# Mutating a nanobody against a VOC domain-containing protein from Neomicrococcus

Target sequence: MDRMIFVNLPRRDAAATDAFYAALGFEKNEMFSHENATSWKLSEQILVMSLNEDFYNSFLVNGDKASFGEGTKQMLNAISAESEAEVDQFVANATANGGAIYRPAKADAPGMYSAAIVDPDGHVWEIVYMDMSAWAEGNEAQ

Starting nanobody, numbered sequentially along the chain: EVQLVESGGGLVQAGGSLRLSCVASGITIGDHAMAWYRQPPGNERDWVATINGDSPFYADSVKGRFTVSRDNAKNTLYLQMNSLEPEDTATYYCWDWYSNIWGQGTLVTVSS

Co-folded model of the target and the binder:
Amino acid sequence: MDRMIFVNLPRRDAAATDAFYAALGFEKNEMFSHENATSWKLSEQILVMSLNEDFYNSFLVNGDKASFGEGTKQMLNAISAESEAEVDQFVANATANGGAIYRPAKADAPGMYSAAIVDPDGHVWEIVYMDMSAWAEGNEAQ
Amino acid sequence: EVQLVESGGGLVQAGGSLRLSCVASGITIGDHAMAWYRQPPGNERDWVATINGDSPFYADSVKGRFTVSRDNAKNTLYLQMNSLEPEDTATYYCWDWYSNIWGQGTLVTVSS
């Protein structure tokens, strides 16, 4: 069975958050997008759902409320990139469109180049390039 | 088998009212997030309203005129449509967030 994942993120300012994810190149799924929710398609199995705070809260029970990561981060979302240039461009697009650098781009290990940004609502996205041939050779040398 | 069956559509004069029903079978709708969508002739399917638990949400175009509700004893979702305008003409669909199941739709035609 090929499962889907729906990454649900609360938002405070729908217009600002929509502009951010559009600028990152996320494809809007118009049919499931409306005044309270924007559906972003990363792939056929991976969707990001950007939900107005009161709409997000309506799915919660036990008095739970949406979190915007002030002082704590519950989740680190990571997606792959096909090159170091894609990582750098992702960061540039994020910072130009209402996001900020969380961790600057750098090479942390052989064949790995990654960065992290924070969206306008405090949610972290990592973007990771891995050169699998360099990674495999590094592991084999150990 | 999960089914959602809409009814209550028809022809109505502008300014009139209709109540749509969506009867669920094969699931208990309970406090599911349930929604109404509509597809105007020749256009894309648009969101109309959602009810999640007791919390209703509406598209700006219908706010104040439409009311979404449910009767759990009848396993039925409702859409009360008041002050209908010709722009409300569409096939209306019921949708269950949890199962991702759609009904077959019920046609509403609003004449001027």
């Amino acid at each position: 069975m090929d499962r889907m994942i729906f990454v649900n993120l609360p938002r405070r300012d729908a217009a600002a958050t929509d502009a951010f994810y559009a600028a990152l190149g996320f494809e809007k799924n118009e049919m499931f997008s409306h005044e309270n929710a924007t559906s972003w398609k990363l792939s056929e199995q991976i969707l990001v759902m950007s939900l107005n705070e009161d709409f997000y809260n309506s799915f919660l029970v036990n008095g739970d409320k949406a979190s915007f990561g002030e002082g704590t981060k519950q989740m680190l979302n990571a997606i792959s990139a096909e090159s170091e240039a894609e990582v750098d461009q992702f960061v540039a697009n994020a910072t130009a469109n209402g996001g900020a650098i969380y961790r600057p781009a750098k090479a942390d290990a052989p064949g790995m180049y990654s960065a992290a940004i924070v969206d306008p609502d405090g949610h972290v996205w990592e973007i990771v390039y891995m050169d699998m041939s360099a990674w495999a050779e590094g592991n084999e040398a150990q | 088998e999960v089914q959602l069956v809409e009814s209550g559509g028809g022809l109505v004069q502008a300014g009139g009212s209709l109540r749509l029903s969506c009867v669920a079978s094969g699931i208990t709708i309970g406090d599911h997030a349930m929604a109404w969508y509509r597809q105007p002739p020749g256009n894309e399917r648009d969101w109309v309203a959602t009810i999640n638990g007791d919390s209703p949400f509406y598209a700006d175009s219908v706010k104040g005129r439409f009311t979404v509700s449910r009767d759990n004893a009848k396993n039925t979702l409702y859409l009360q449509m008041n002050s209908l305008e010709p722009e409300d003409t569409a096939t209306y669909y019921c949708w269950d967030w949890y199962s991702n199941i759609w009904g077959q739709g019920t046609l509403v035609t609003v004449s001027s």

All structures and binding effects here are computed, not measured.

## 1. Variant F57→Y

F57→Y: predicted binding deteriorates sharply versus the current lead, the starting nanobody. The binder's F57, in CDR2, rests against the target's helical residues D54, F55 and S58. Tyrosine adds only a hydroxyl, yet the variant cannot be placed reliably on the target. The ring tip may have no room for a polar group.

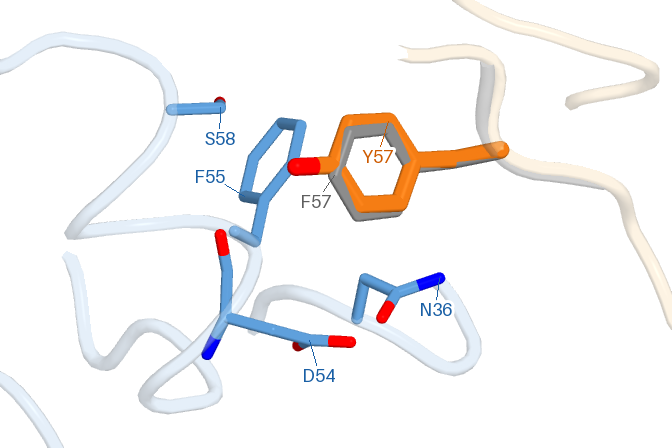
F57→Y laid onto the earlier pose near target D54, F55 and S58, with the old side chain gray, the new one orange and target residues blue. Throughout, dashed lines are the polar contacts of just the one model drawn; a bond that most other predictions lack is treated as absent in the text.

## 2. Variant F57→R, Y58→A

The F57→R and Y58→A changes seem to hurt predicted binding badly. Arginine might pair with target D54, but it gives up the ring against F55, and no dependable pose emerges. The binder's Y58 has no steady target contact to lose, though its share of the effect cannot be separated.

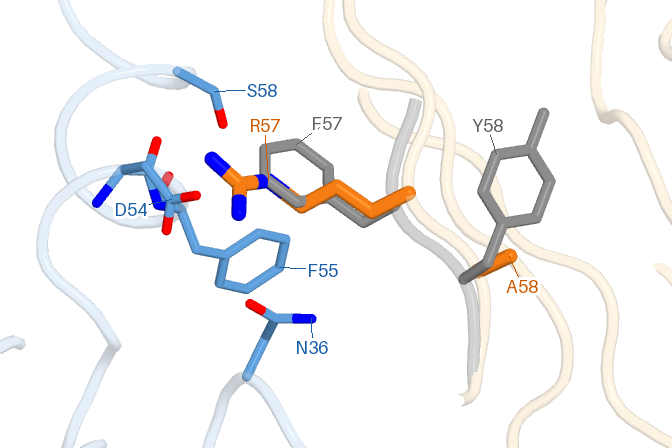
F57→R and Y58→A laid onto the earlier pose, with target N36, D54, F55 and S58.

## 3. Variant F57→H

By the model's reckoning, the F57→H variant is a much weaker binder than the current lead, and its placement is uncertain. Histidine keeps a flat ring but is smaller and more polar. Together with tyrosine, it suggests that the patch around target F55 favors a nonpolar ring.

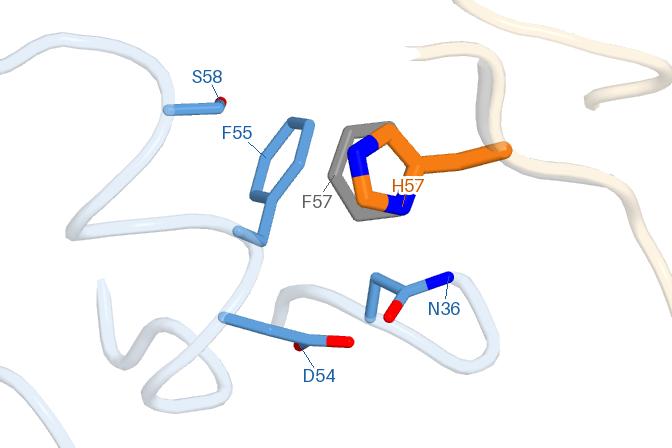
F57→H laid onto the earlier pose beside target D54, F55 and S58.

## 4. Variant N52→Y, F57→R

N52→Y with F57→R: computed binding falls far below the current lead's. The binder's N52, in CDR2, hydrogen-bonds to the backbone and side chain of target S58 and nestles against S58 and F59. Replacing it along with F57 disturbs both CDR2 footholds on this helix, and no reliable pose remains. Neither mutation can be blamed alone.

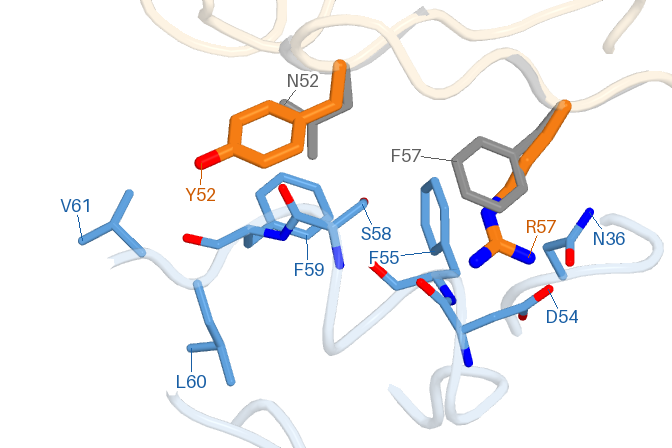
N52→Y and F57→R laid onto the earlier pose, with target D54, F55, S58 and F59.

## 5. Variant A33→V

The A33→V change appears to do heavy damage to predicted binding. The binder's A33, in CDR1, sets its methyl group against target F59. With valine, the model cannot settle on a binding mode, perhaps because a branched side chain is too large for the gap.

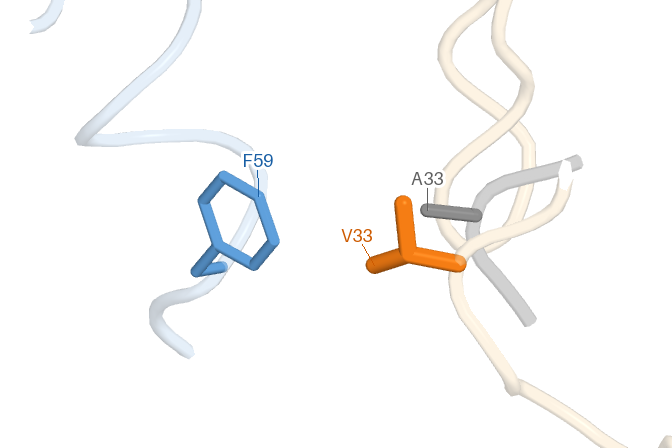
A33→V beside target F59.

## 6. Variant N52→Q, Y58→T

The model rates the N52→Q, Y58→T variant a far weaker binder than the current lead, with no trustworthy pose. Glutamine keeps the amide, but its extra carbon could misalign the hydrogen bonds to target S58. The binder's Y58 makes no consistent target contact, but its replacement may also contribute.

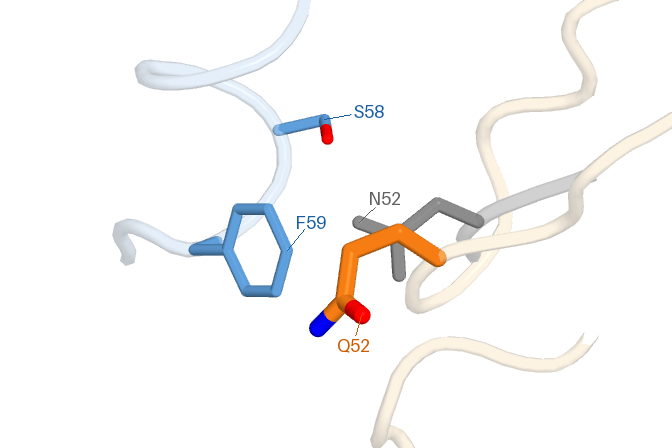
N52→Q beside target S58 and F59.

## 7. Variant N52→L

N52→L: modelled binding drops steeply from the current lead, and the pose becomes uncertain. Leucine is close to asparagine in size, but its side chain cannot hydrogen-bond to target S58. This single mutation suggests that filling the space is not enough.

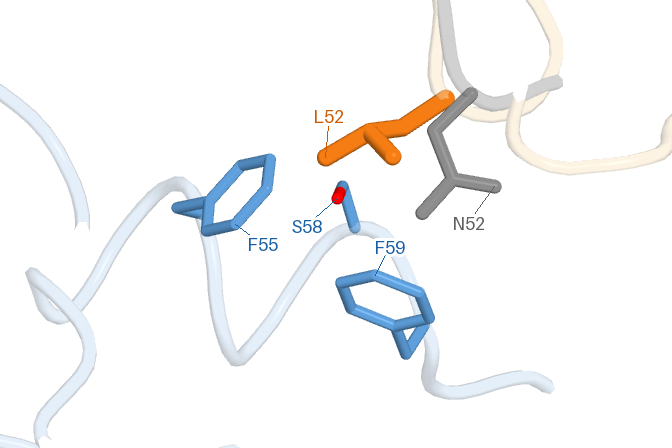
N52→L laid onto the earlier pose near target F55, S58 and F59.

## 8. Variant A59→Y

The A59→Y change looks very costly in the prediction. The binder's A59, in CDR2, only grazes E35 on a target loop. Tyrosine could in principle extend that contact, but the variant finds no convincing placement, so the ring may crowd the loop.

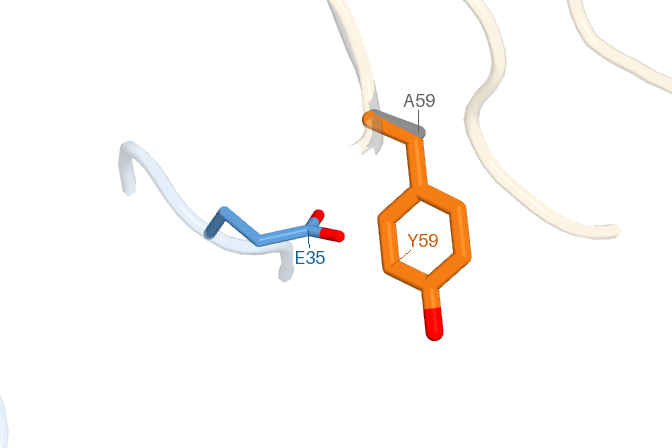
A59→Y laid onto the earlier pose beside target E35.

## 9. Variant T50→L

By the model's estimate, the T50→L variant is a weaker binder than the current lead. The binder's T50, in CDR2, touches target F55. Leucine's hydrophobicity should suit an aromatic neighbor, yet the pose is unreliable, possibly because the longer side chain fits poorly.

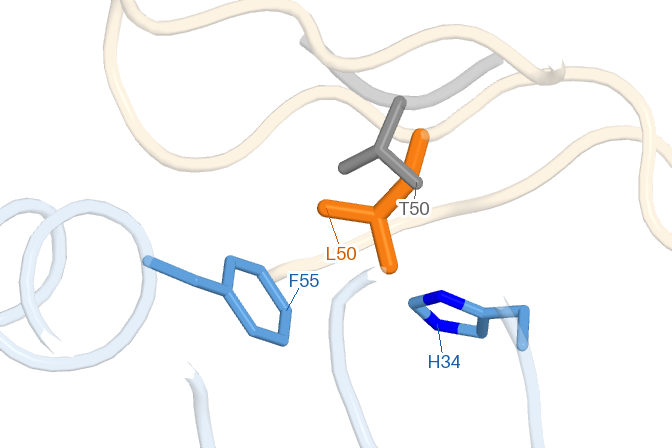
T50→L near target H34 and F55.

## 10. Variant N52→W

N52→W: predicted binding is far poorer than the current lead's, with no well-defined pose. Tryptophan offers a broad ring to target F59, but probably cannot fit the space or reproduce asparagine's hydrogen bonds to target S58.

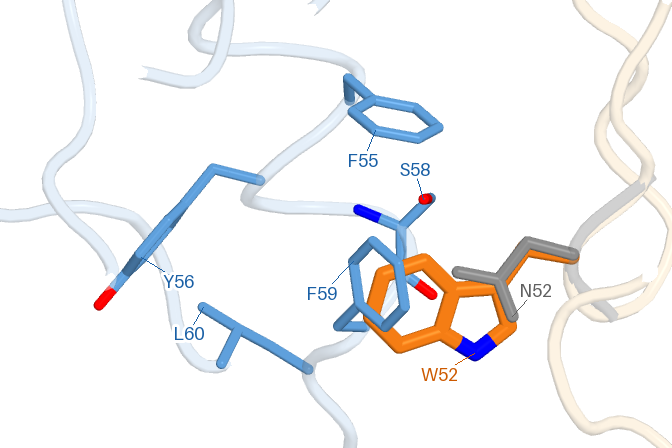
N52→W laid onto the earlier pose near target F55, S58 and F59.

## 11. Variant H32→S

The H32→S change seems to help predicted binding. Neither histidine nor serine at this CDR1 position makes steady contact with the target, so contacts do not explain the gain. An indirect effect on the neighboring binder residue A33 is conceivable. This variant becomes the current lead.

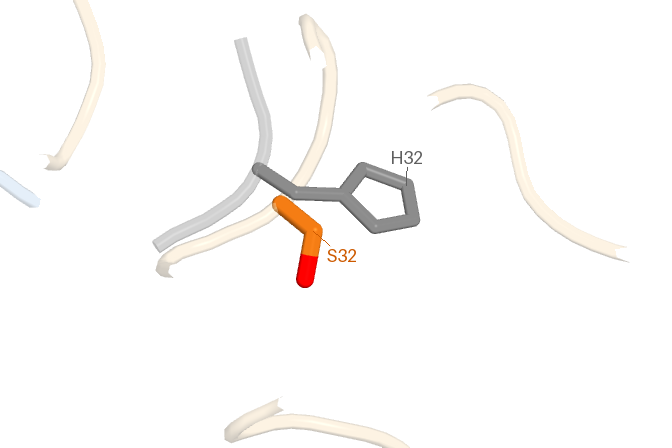
H32→S, with no target residue close enough to be drawn.

## 12. Variant T50→L, Y98→W

By the model's reckoning, the T50→L, Y98→W variant binds much more weakly than the current lead. In that lead, the binder's T50 meets target F55, while Y98 in CDR3 leans on target F59. Both replacements add bulk against this helix, and the pose becomes doubtful. T50→L is already unfavorable alone in the starting design, so tryptophan's own effect is unclear.

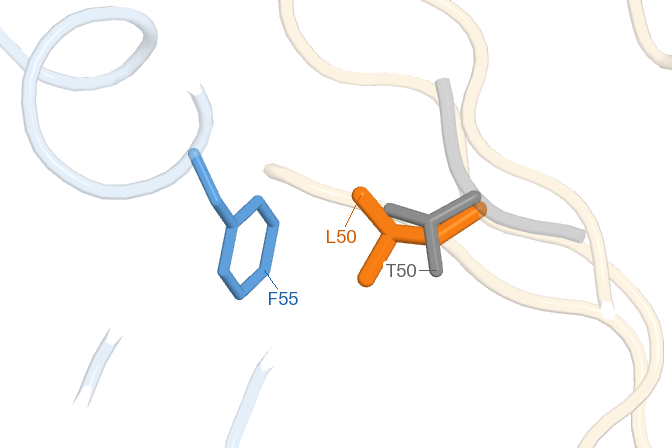
T50→L beside target F55.

## 13. Variant P56→L

P56→L: predicted binding improves over the current lead. This CDR2 position has no steady target contact before or after, so there is no direct explanation. Removing proline's backbone constraint might let the adjacent binder residue F57 sit more comfortably. The new lead carries both H32→S and P56→L.

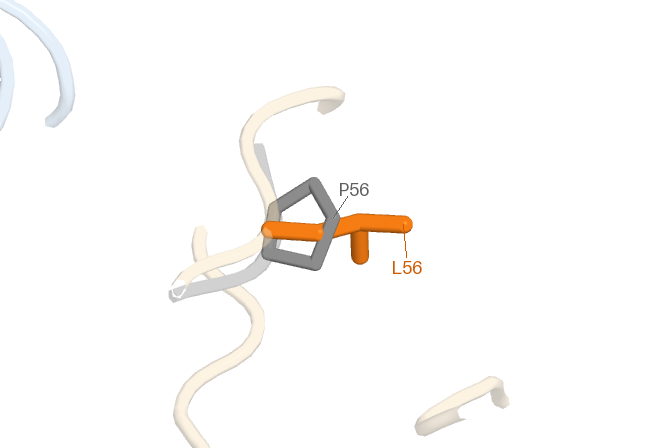
P56→L, with no target residue near enough to appear.

## 14. Variant N52→T

The N52→T change seems to hurt computed binding severely. Threonine still hydrogen-bonds to the backbone of target S58 and still touches S58 and F59. However, the bond to the S58 side chain disappears, and the binder's Y98 loses contact with target F59. Asparagine's particular reach and paired donor and acceptor may be what every replacement here fails to match.

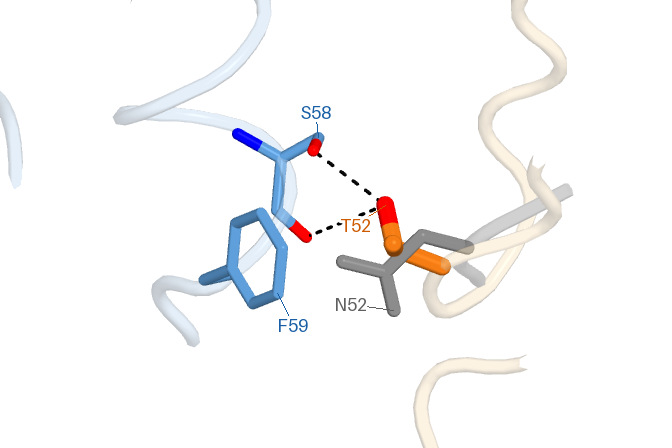
N52→T beside target S58 and F59.

## 15. Variant F57→P, Y98→K

The model judges the F57→P, Y98→K variant a far weaker binder than the current lead and cannot place it with confidence. Proline removes the ring lying against target D54, F55 and S58 and constrains CDR2. Lysine puts a charge where tyrosine meets the nonpolar target F59. Either could be responsible.

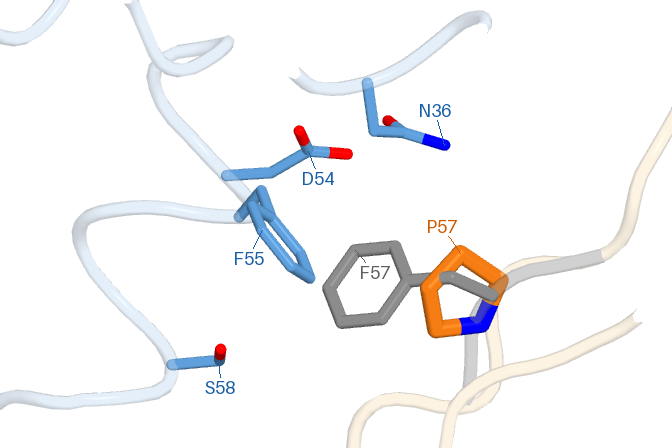
F57→P laid onto the earlier pose near target D54, F55 and S58.

## 16. Variant W97→Y, N100→M

W97→Y with N100→M: modelled binding improves over the current lead. Both mutations lie in CDR3. The binder's W97 touches target F55 and F59, whereas the smaller tyrosine keeps only F59, and the binder's Y98 also loses its contact with F59. Meanwhile, N100 merely brushes target F32, but methionine reaches F6 on a target strand.

A flexible, nonpolar side chain suits that aromatic partner and may outweigh the lost contacts, although neither mutation is tested alone. Both are carried forward.

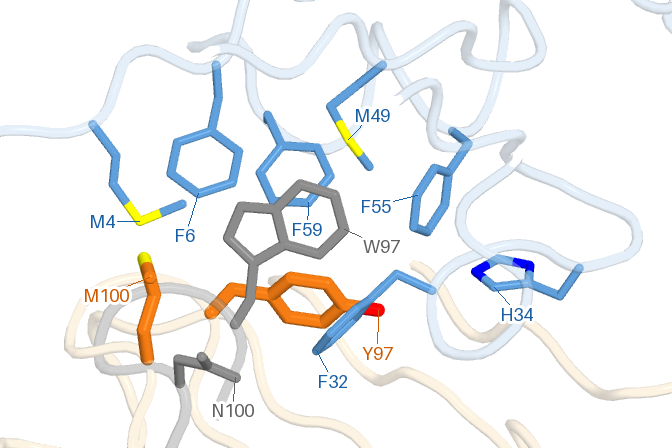
W97→Y and N100→M, with target residues including F6, F32, F55 and F59.

## The resulting design

The best design overall combines H32→S, P56→L, W97→Y and N100→M. It is predicted to bind far better than the starting nanobody, and its interface is modelled with confidence.

Final sequence: EVQLVESGGGLVQAGGSLRLSCVASGITIGDSAMAWYRQPPGNERDWVATINGDSLFYADSVKGRFTVSRDNAKNTLYLQMNSLEPEDTATYYCWDYYSMIWGQGTLVTVSS

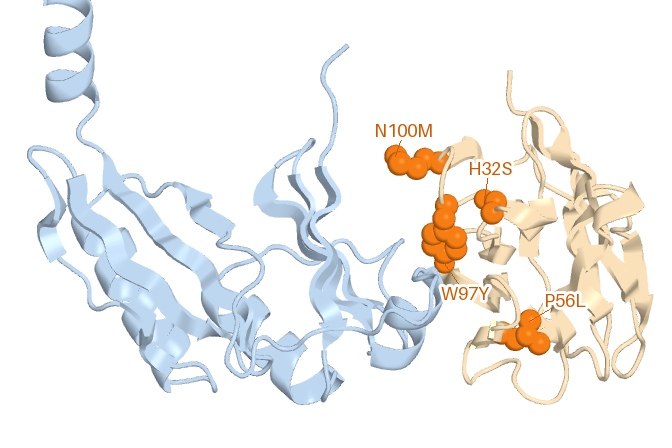
The final complex, with the target pale blue, the binder pale orange and the side chains that differ from the start as orange spheres.

## What this target wants from a binder

The predictions favor a close fit to the target helix bearing D54, F55, S58 and F59. On the binder, that means phenylalanine at 57, asparagine at 52 to hydrogen-bond with target S58, and compact residues at 33 and 50. In CDR3, they favor tyrosine at 97 against target F59 together with methionine at 100 against target F6. Serine at binder position 32 and leucine at 56 help without steady target contact.

The target's loops supply the rest of the modelled interface. Binder R45 and W102 meet target M31, binder W95 and W102 meet target F32, and binder W47 meets target H34. Binder D60 forms a backbone hydrogen bond with target E35, despite their like charges. These binder positions are never mutated, so their ideal side chains remain unknown.

The predictions argue against more polar rings at binder position 57, any of the tested replacements for N52, and extra bulk at 33, 50 or 59.